# A minibinder for dihydroneopterin aldolase

A helix-borne tryptophan is the most distinctive residue of this site on dihydroneopterin aldolase from Haemophilus influenzae. The site also includes an isoleucine, a phenylalanine and several lysines. The structures and binding effects described here are model predictions, not experimental findings.

Target sequence: MDRVFIEELTVFAQIGVYDWEQQIKQKLVFDLEMAWDCKQAAETDDVVYCLNYAEVSQAIIDYVESKPFLLIERVAYEVADLLESRYQLQGLKIKLSKPKAVAQARNVGVLIVRGCLK

Starting binder, 70 residues: GEEILMELLNIAEIFVEYLLYEYGDELSDEEMAEKVLKFLQNNPPEEVAQYDTDELYDRFVEVAKEEKAQ

Structure prediction before any mutation:
Amino acid sequence: MDRVFIEELTVFAQIGVYDWEQQIKQKLVFDLEMAWDCKQAAETDDVVYCLNYAEVSQAIIDYVESKPFLLIERVAYEVADLLESRYQLQGLKIKLSKPKAVAQARNVGVLIVRGCLK
Amino acid sequence: GEEILMELLNIAEIFVEYLLYEYGDELSDEEMAEKVLKFLQNNPPEEVAQYDTDELYDRFVEVAKEEKAQ
Repeated sequence: MDRVFIEELTVFAQIGVYDWEQQIKQKLVFDLEMAWDCKQAAETDDVVYCLNYAEVSQAIIDYVESKPFLLIERVAYEVADLLESRYQLQGLKIKLSKPKAVAQARNVGVLIVRGCLK
Repeated sequence: GEEILMELLNIAEIFVEYLLYEYGDELSDEEMAEKVLKFLQNNPPEEVAQYDTDELYDRFVEVAKEEKAQ
């Protein structure tokens, strides 16, 4: 199945359960795969048939920066809901990373899988 | 102990990333270290109090240098 992907989309968000975390913005990193049949765009060479990854990226940034969050699970689920509804996606995968969440770990995060990409 | 210092340095890395995001290249390493030290003295103050402030400052200057290099 064809996919449009975005790698290492970086957002600075108000995120975390500790009071000090809510006083700053922390780096979150998104890696996305979105189910998208690329055939019509490829056959017509017409951007109207594309999933606009620049608009998707900006939508994620705008949404995540719009409000505070406690849990990265909540962020990932709300972004998944946003993208599914706005772009009529049949499936998506979102990996959301909070790289410095555990000092001893290189990375921690969640992987959310929706729809036909399950 | 060393575990507490490791956590303080990790929080310092997070805060420097935030400062780089907020201020770009406007702050010197020393200015960033000063902001980190003040932040940690207020949050969480007990853990910071057990360390020499000059030693913490020097460590935070190195954190700022390292984060800028990334």

Each variant is made from, and compared with, the parent sequence, meaning the best design so far. Residues belong to the binder unless labelled as the target's.

## Helices 1 and 2 against the target

The first variant combines N10→E, F15→V and F39→Q. On helix 1, N10 hydrogen-bonds to the backbone of target K100 and touches target A103, while F15 rests on target I24. F39, on helix 2, covers target W20, Q23 and I24. Taken together, these swaps are predicted to make binding far weaker, so the parent sequence stays. E10 loses the hydrogen bond, V15 still meets target I24, and Q39 keeps only that same contact. Stripping aromatic rings from a hydrophobic patch is a plausible cause, though no swap is isolated.

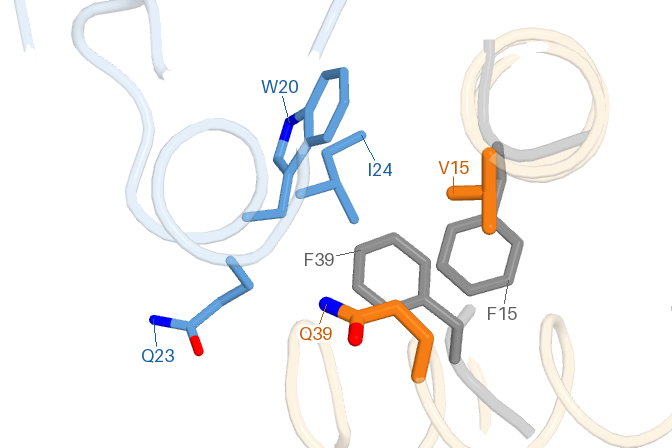
F39→Q and F15→V beside target W20, Q23 and I24, with old side chains gray, new ones orange and target residues blue. Only one of the repeated predictions is pictured each time, with dashes for its possible hydrogen bonds; the text goes by what most predictions agree on, which may be fewer bonds.

The next variant carries N10→H, Y18→S and R59→E. N10 meets target K100 and A103, Y18 on helix 1 lies against target I24 and K25, and R59 on helix 4 has no lasting contact. With these swaps, modelled binding would probably be improved, and all three enter the parent sequence. H10 keeps the asparagine's contacts and adds packing against target K100. S18 trades the tyrosine's packing for a hydrogen bond to the backbone of target K25. Either change could account for the gain.

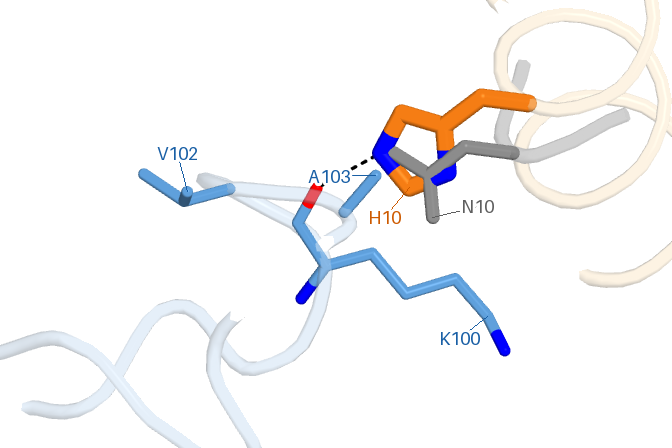
N10→H beside target K100, V102 and A103.

## Helix 1 and the periphery

E2→R reverses a charge at the start of helix 1, where E2 does not engage the target. In the model, this swap appears to impair binding, and it is dropped. R2 makes no stable contact either. Elsewhere, E17 lets go of target K100, and N43 on helix 2 exchanges packing on target W20 for a hydrogen bond to target Q23. The contacts do not explain how the swap acts from a distance.

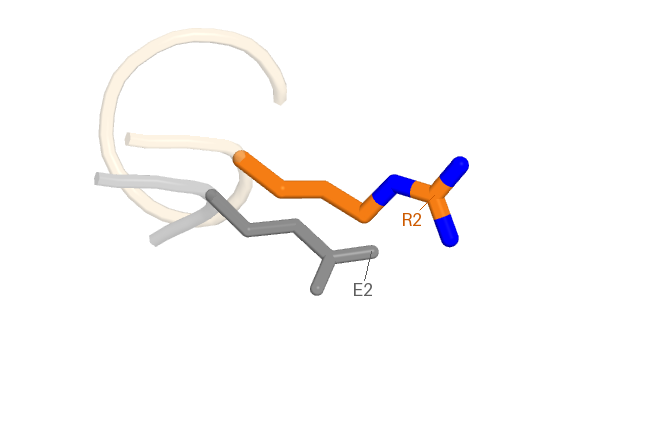
E2→R, with no target residue near enough to draw.

Another variant joins H10→N, S18→H and Y51→F. H10 touches target K100 and A103, S18 bonds to the backbone of target K25, and Y51 lies in a loop off the interface. The variant behaves as a compromised binder in the prediction and is set aside. Both backbone hydrogen bonds survive, and H18 reaches target I24. However, N10 no longer packs against target K100, and E17 loses target F12 and K27, while the salt bridge to target K100 passes from E17 to E13. These losses may outweigh the gains.

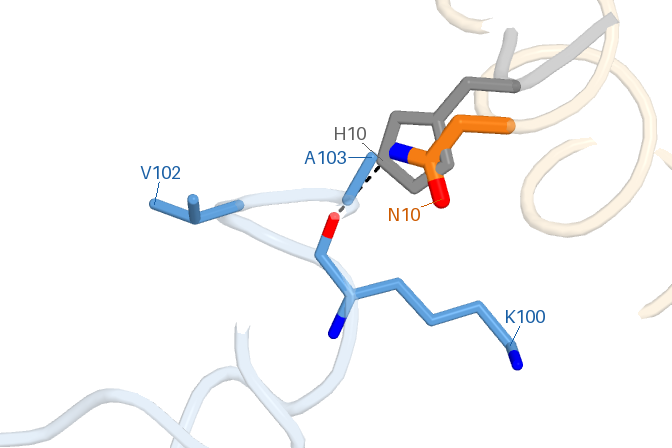
H10→N beside target K100, V102 and A103.

E46→R changes a helix 3 residue with no regular partner on the target. The swap is predicted neither to help nor to hurt binding appreciably, and it is not kept. R46 also stays off the interface. The salt bridge from E17 to target K100 disappears, suggesting that this pairing is dispensable.

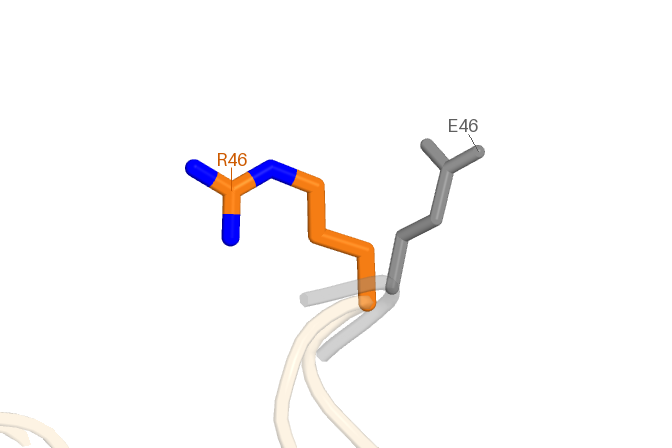
E46→R, with no target residue in range.

Y51→F, T53→S and E55→D alter a loop and helix 4, at positions without persistent target contacts. In comparison to the parent sequence, which is retained, this binder shows essentially no change in predicted affinity. The new side chains are conservative replacements and likewise find no partner. The E17 salt bridge is again lost at no evident cost.

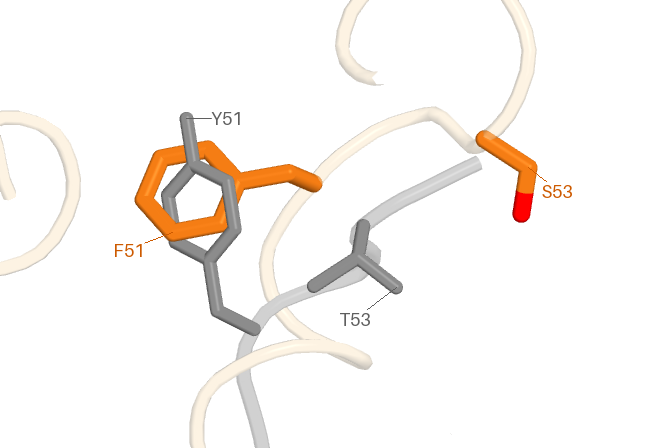
Y51→F and T53→S, with the old binder laid onto the new pose and no target residue close enough to show.

I4→T on helix 1 comes with M32→L on helix 2, and neither original residue holds on to the target. By prediction, this pair may well bind less tightly than the parent sequence, so it is discarded. T4 and L32 remain outside the interface, but F39 loses target Q23, and N43 leaves target W20 while bonding to target Q23. The swaps might shift how helix 2 sits, though the contacts cannot establish this.

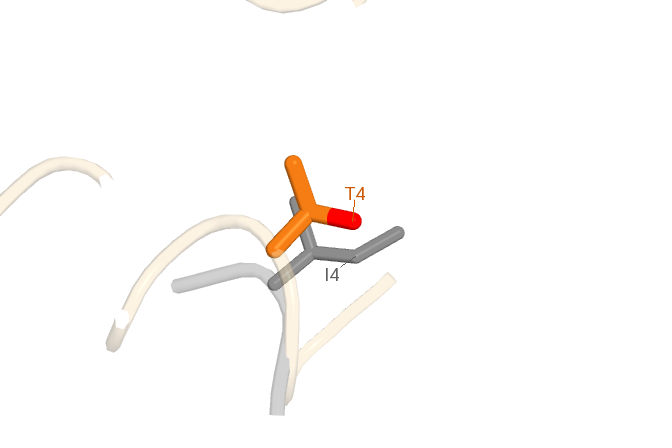
I4→T, with no target residue nearby to draw.

## The contact face of helix 1

I11→L reshapes a side chain that leans on target W20. If this swap were made, computed binding would probably be about the same, and I11 stays. L11 meets the same tryptophan, which F15 now also touches and N43 leaves. The position seems to accept either branched hydrophobic residue.

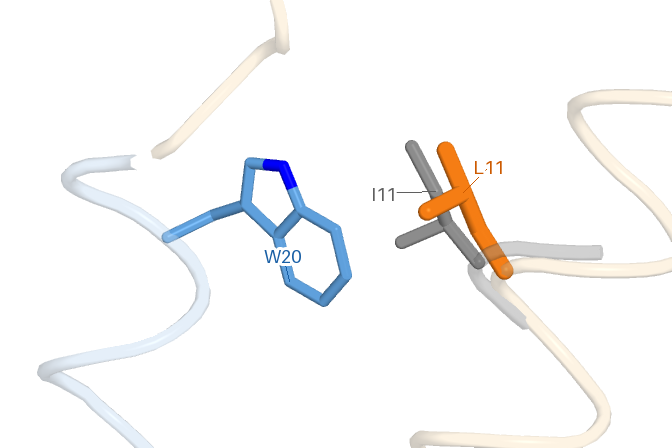
I11→L beside target W20.

S18→H now comes alone, replacing the serine bonded to the backbone of target K25. As modelled, it appears to enhance binding slightly, and it joins the parent sequence. H18 keeps the hydrogen bond and packs against target I24 and K25, apparently combining what serine and tyrosine each offer. The salt bridge to target K100 moves from E17 to E13. This result points to H10→N as the likelier liability in the earlier variant containing S18→H.

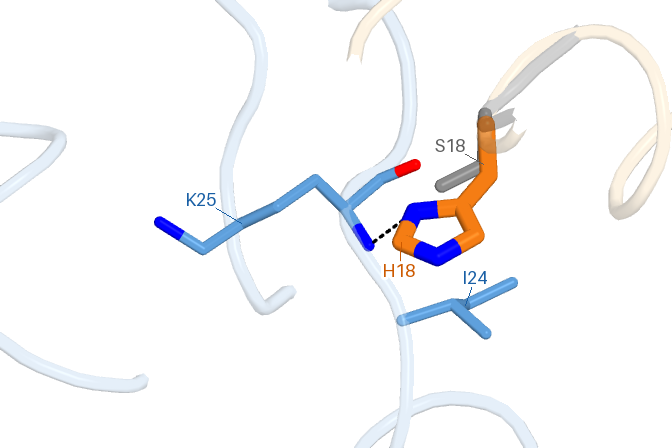
S18→H beside target I24 and K25.

H10→N, H18→L and Y21→V run along helix 1. H10 meets target K100 and A103, H18 meets target I24 and K25, and Y21 lies on target F12 and K25. The variant is predicted to behave as a severely compromised binder and is not carried forward. L18 adds contact with target F12, but its side chain cannot hydrogen-bond. V21 falls short of target K25, N10 stops packing against target K100, and F39 slips off target W20. The damage may be cumulative.

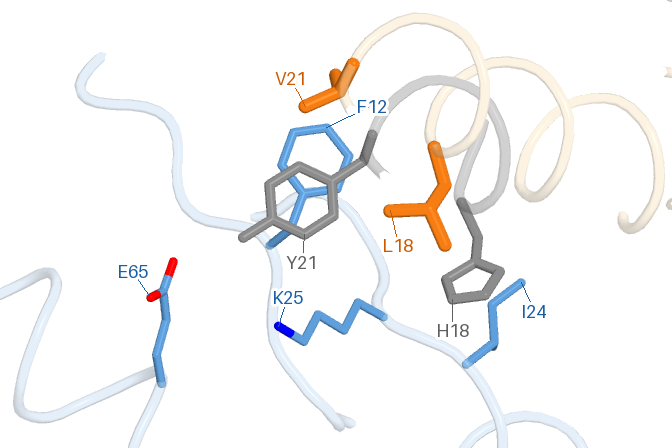
H18→L and Y21→V beside target F12, I24, K25 and E65.

I14→E, E17→Q and Y21→Q alter the same face. I14 sits among target W20, Q26 and K100, E17 touches target F12, K27 and K100, and Y21 touches target F12 and K25. In the computed evaluation, the combination hurts binding greatly, and the parent sequence stands. The model finds no reliable placement for this binder, so new contacts cannot be described. Burying a charge at position 14 could be costly, as could losing the ring at 21.

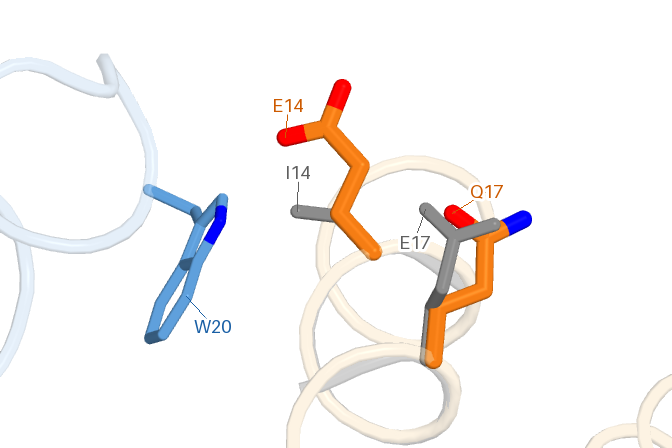
I14→E and E17→Q near target W20, with the old binder laid onto the new pose.

## The rim and the target's K100 loop

E7→M and Y23→H on helix 1, with E26→A in the following loop, replace residues lacking steady target contacts. Compared with the parent sequence, the binder shows about the same expected affinity, and the swaps are left out. None of the new residues engages the target, which probably explains the indifference.

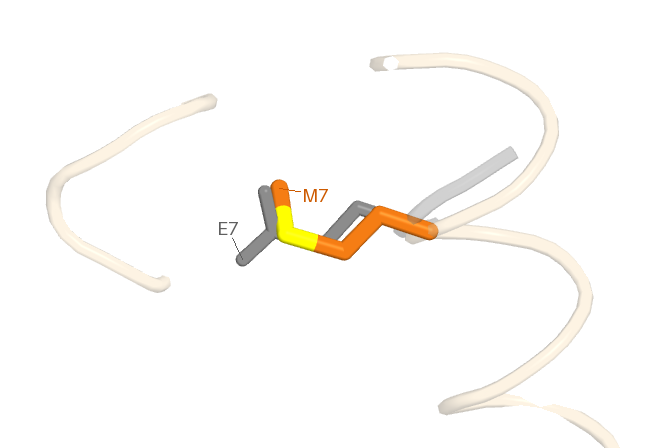
E7→M, with no target residue within drawing distance.

E13→P is paired with P44→F. E13 on helix 1 forms a salt bridge with target K100, while P44, in the loop after helix 2, has no stable contact. Taken as a pair, the swaps are predicted to tighten binding, and both pass into the parent sequence. P13 packs against target K100, and F44 reaches target W20. E17 recovers its salt bridge and N43 its bond to target Q23, although H10 stops packing against target K100. Extra aromatic cover on the tryptophan is a plausible reason, but neither swap is tested alone, and proline usually strains a helix.

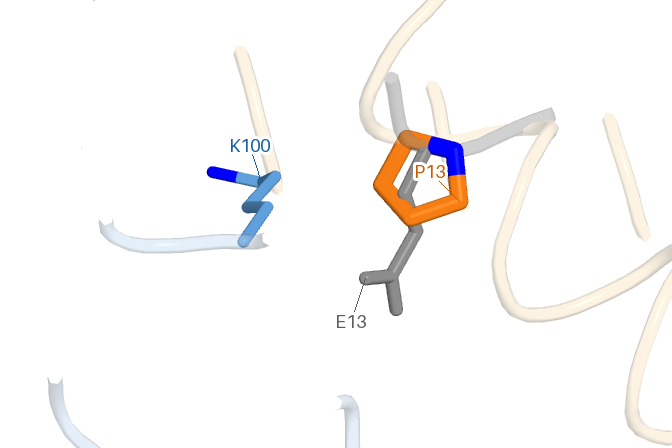
E13→P beside target K100.

H10→F replaces the histidine that bonds to the backbone of target K100 and touches target A103. With this swap, predicted binding would probably be little changed, so H10 remains. F10 lies along target K100, A101, V102 and A103, while P13 and E17 lose their packing on target K100. Broader contact with the loop may offset the missing hydrogen bond.

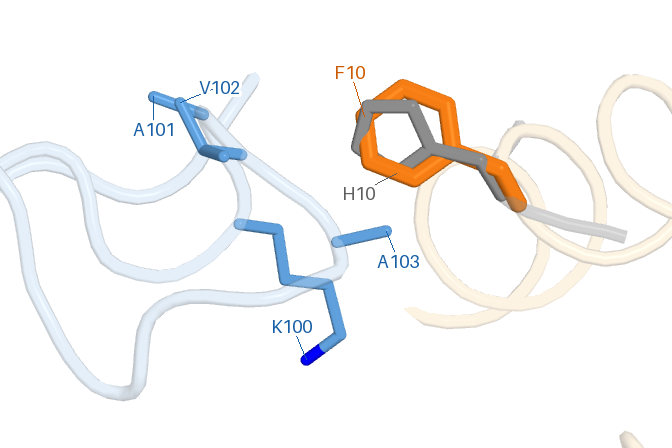
H10→F beside target K100, A101, V102 and A103.

## The whole interface

The best design carries N10→H, E13→P, Y18→H, P44→F and R59→E, and is predicted to bind far better than the starting binder.

Final sequence: GEEILMELLHIAPIFVEHLLYEYGDELSDEEMAEKVLKFLQNNFPEEVAQYDTDELYDEFVEVAKEEKAQ

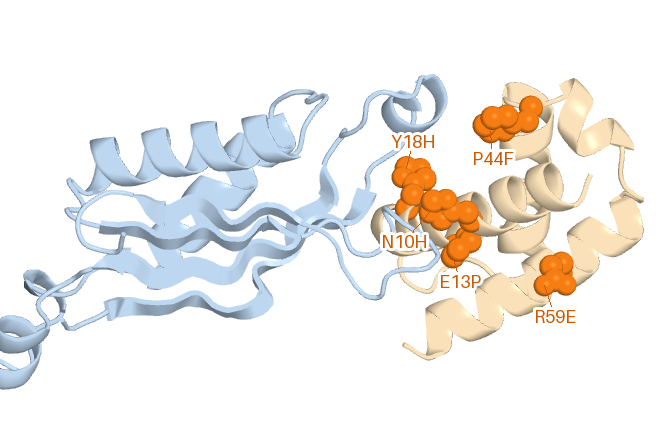
The final complex, with the target pale blue, the binder pale orange and side chains that differ from the start as orange spheres.

The predictions favor hydrophobic cover over target W20 and I24: isoleucine or leucine at binder position 11, isoleucine at 14, and phenylalanines at 15, 39 and 44. They favor a ring at 10, either histidine or phenylalanine, against the target's K100 loop. At 18, histidine supplies both packing and a hydrogen bond to the backbone of target K25. E17 and Y21 cover target F12, while no particular salt bridge to target K100 seems essential.

The predictions disfavor smaller or more polar replacements at 14, 15, 21 and 39, although that evidence comes from combined swaps. Variants that change only positions outside the interface bring no predicted gain, and E2→R and the I4→T, M32→L pair are best avoided.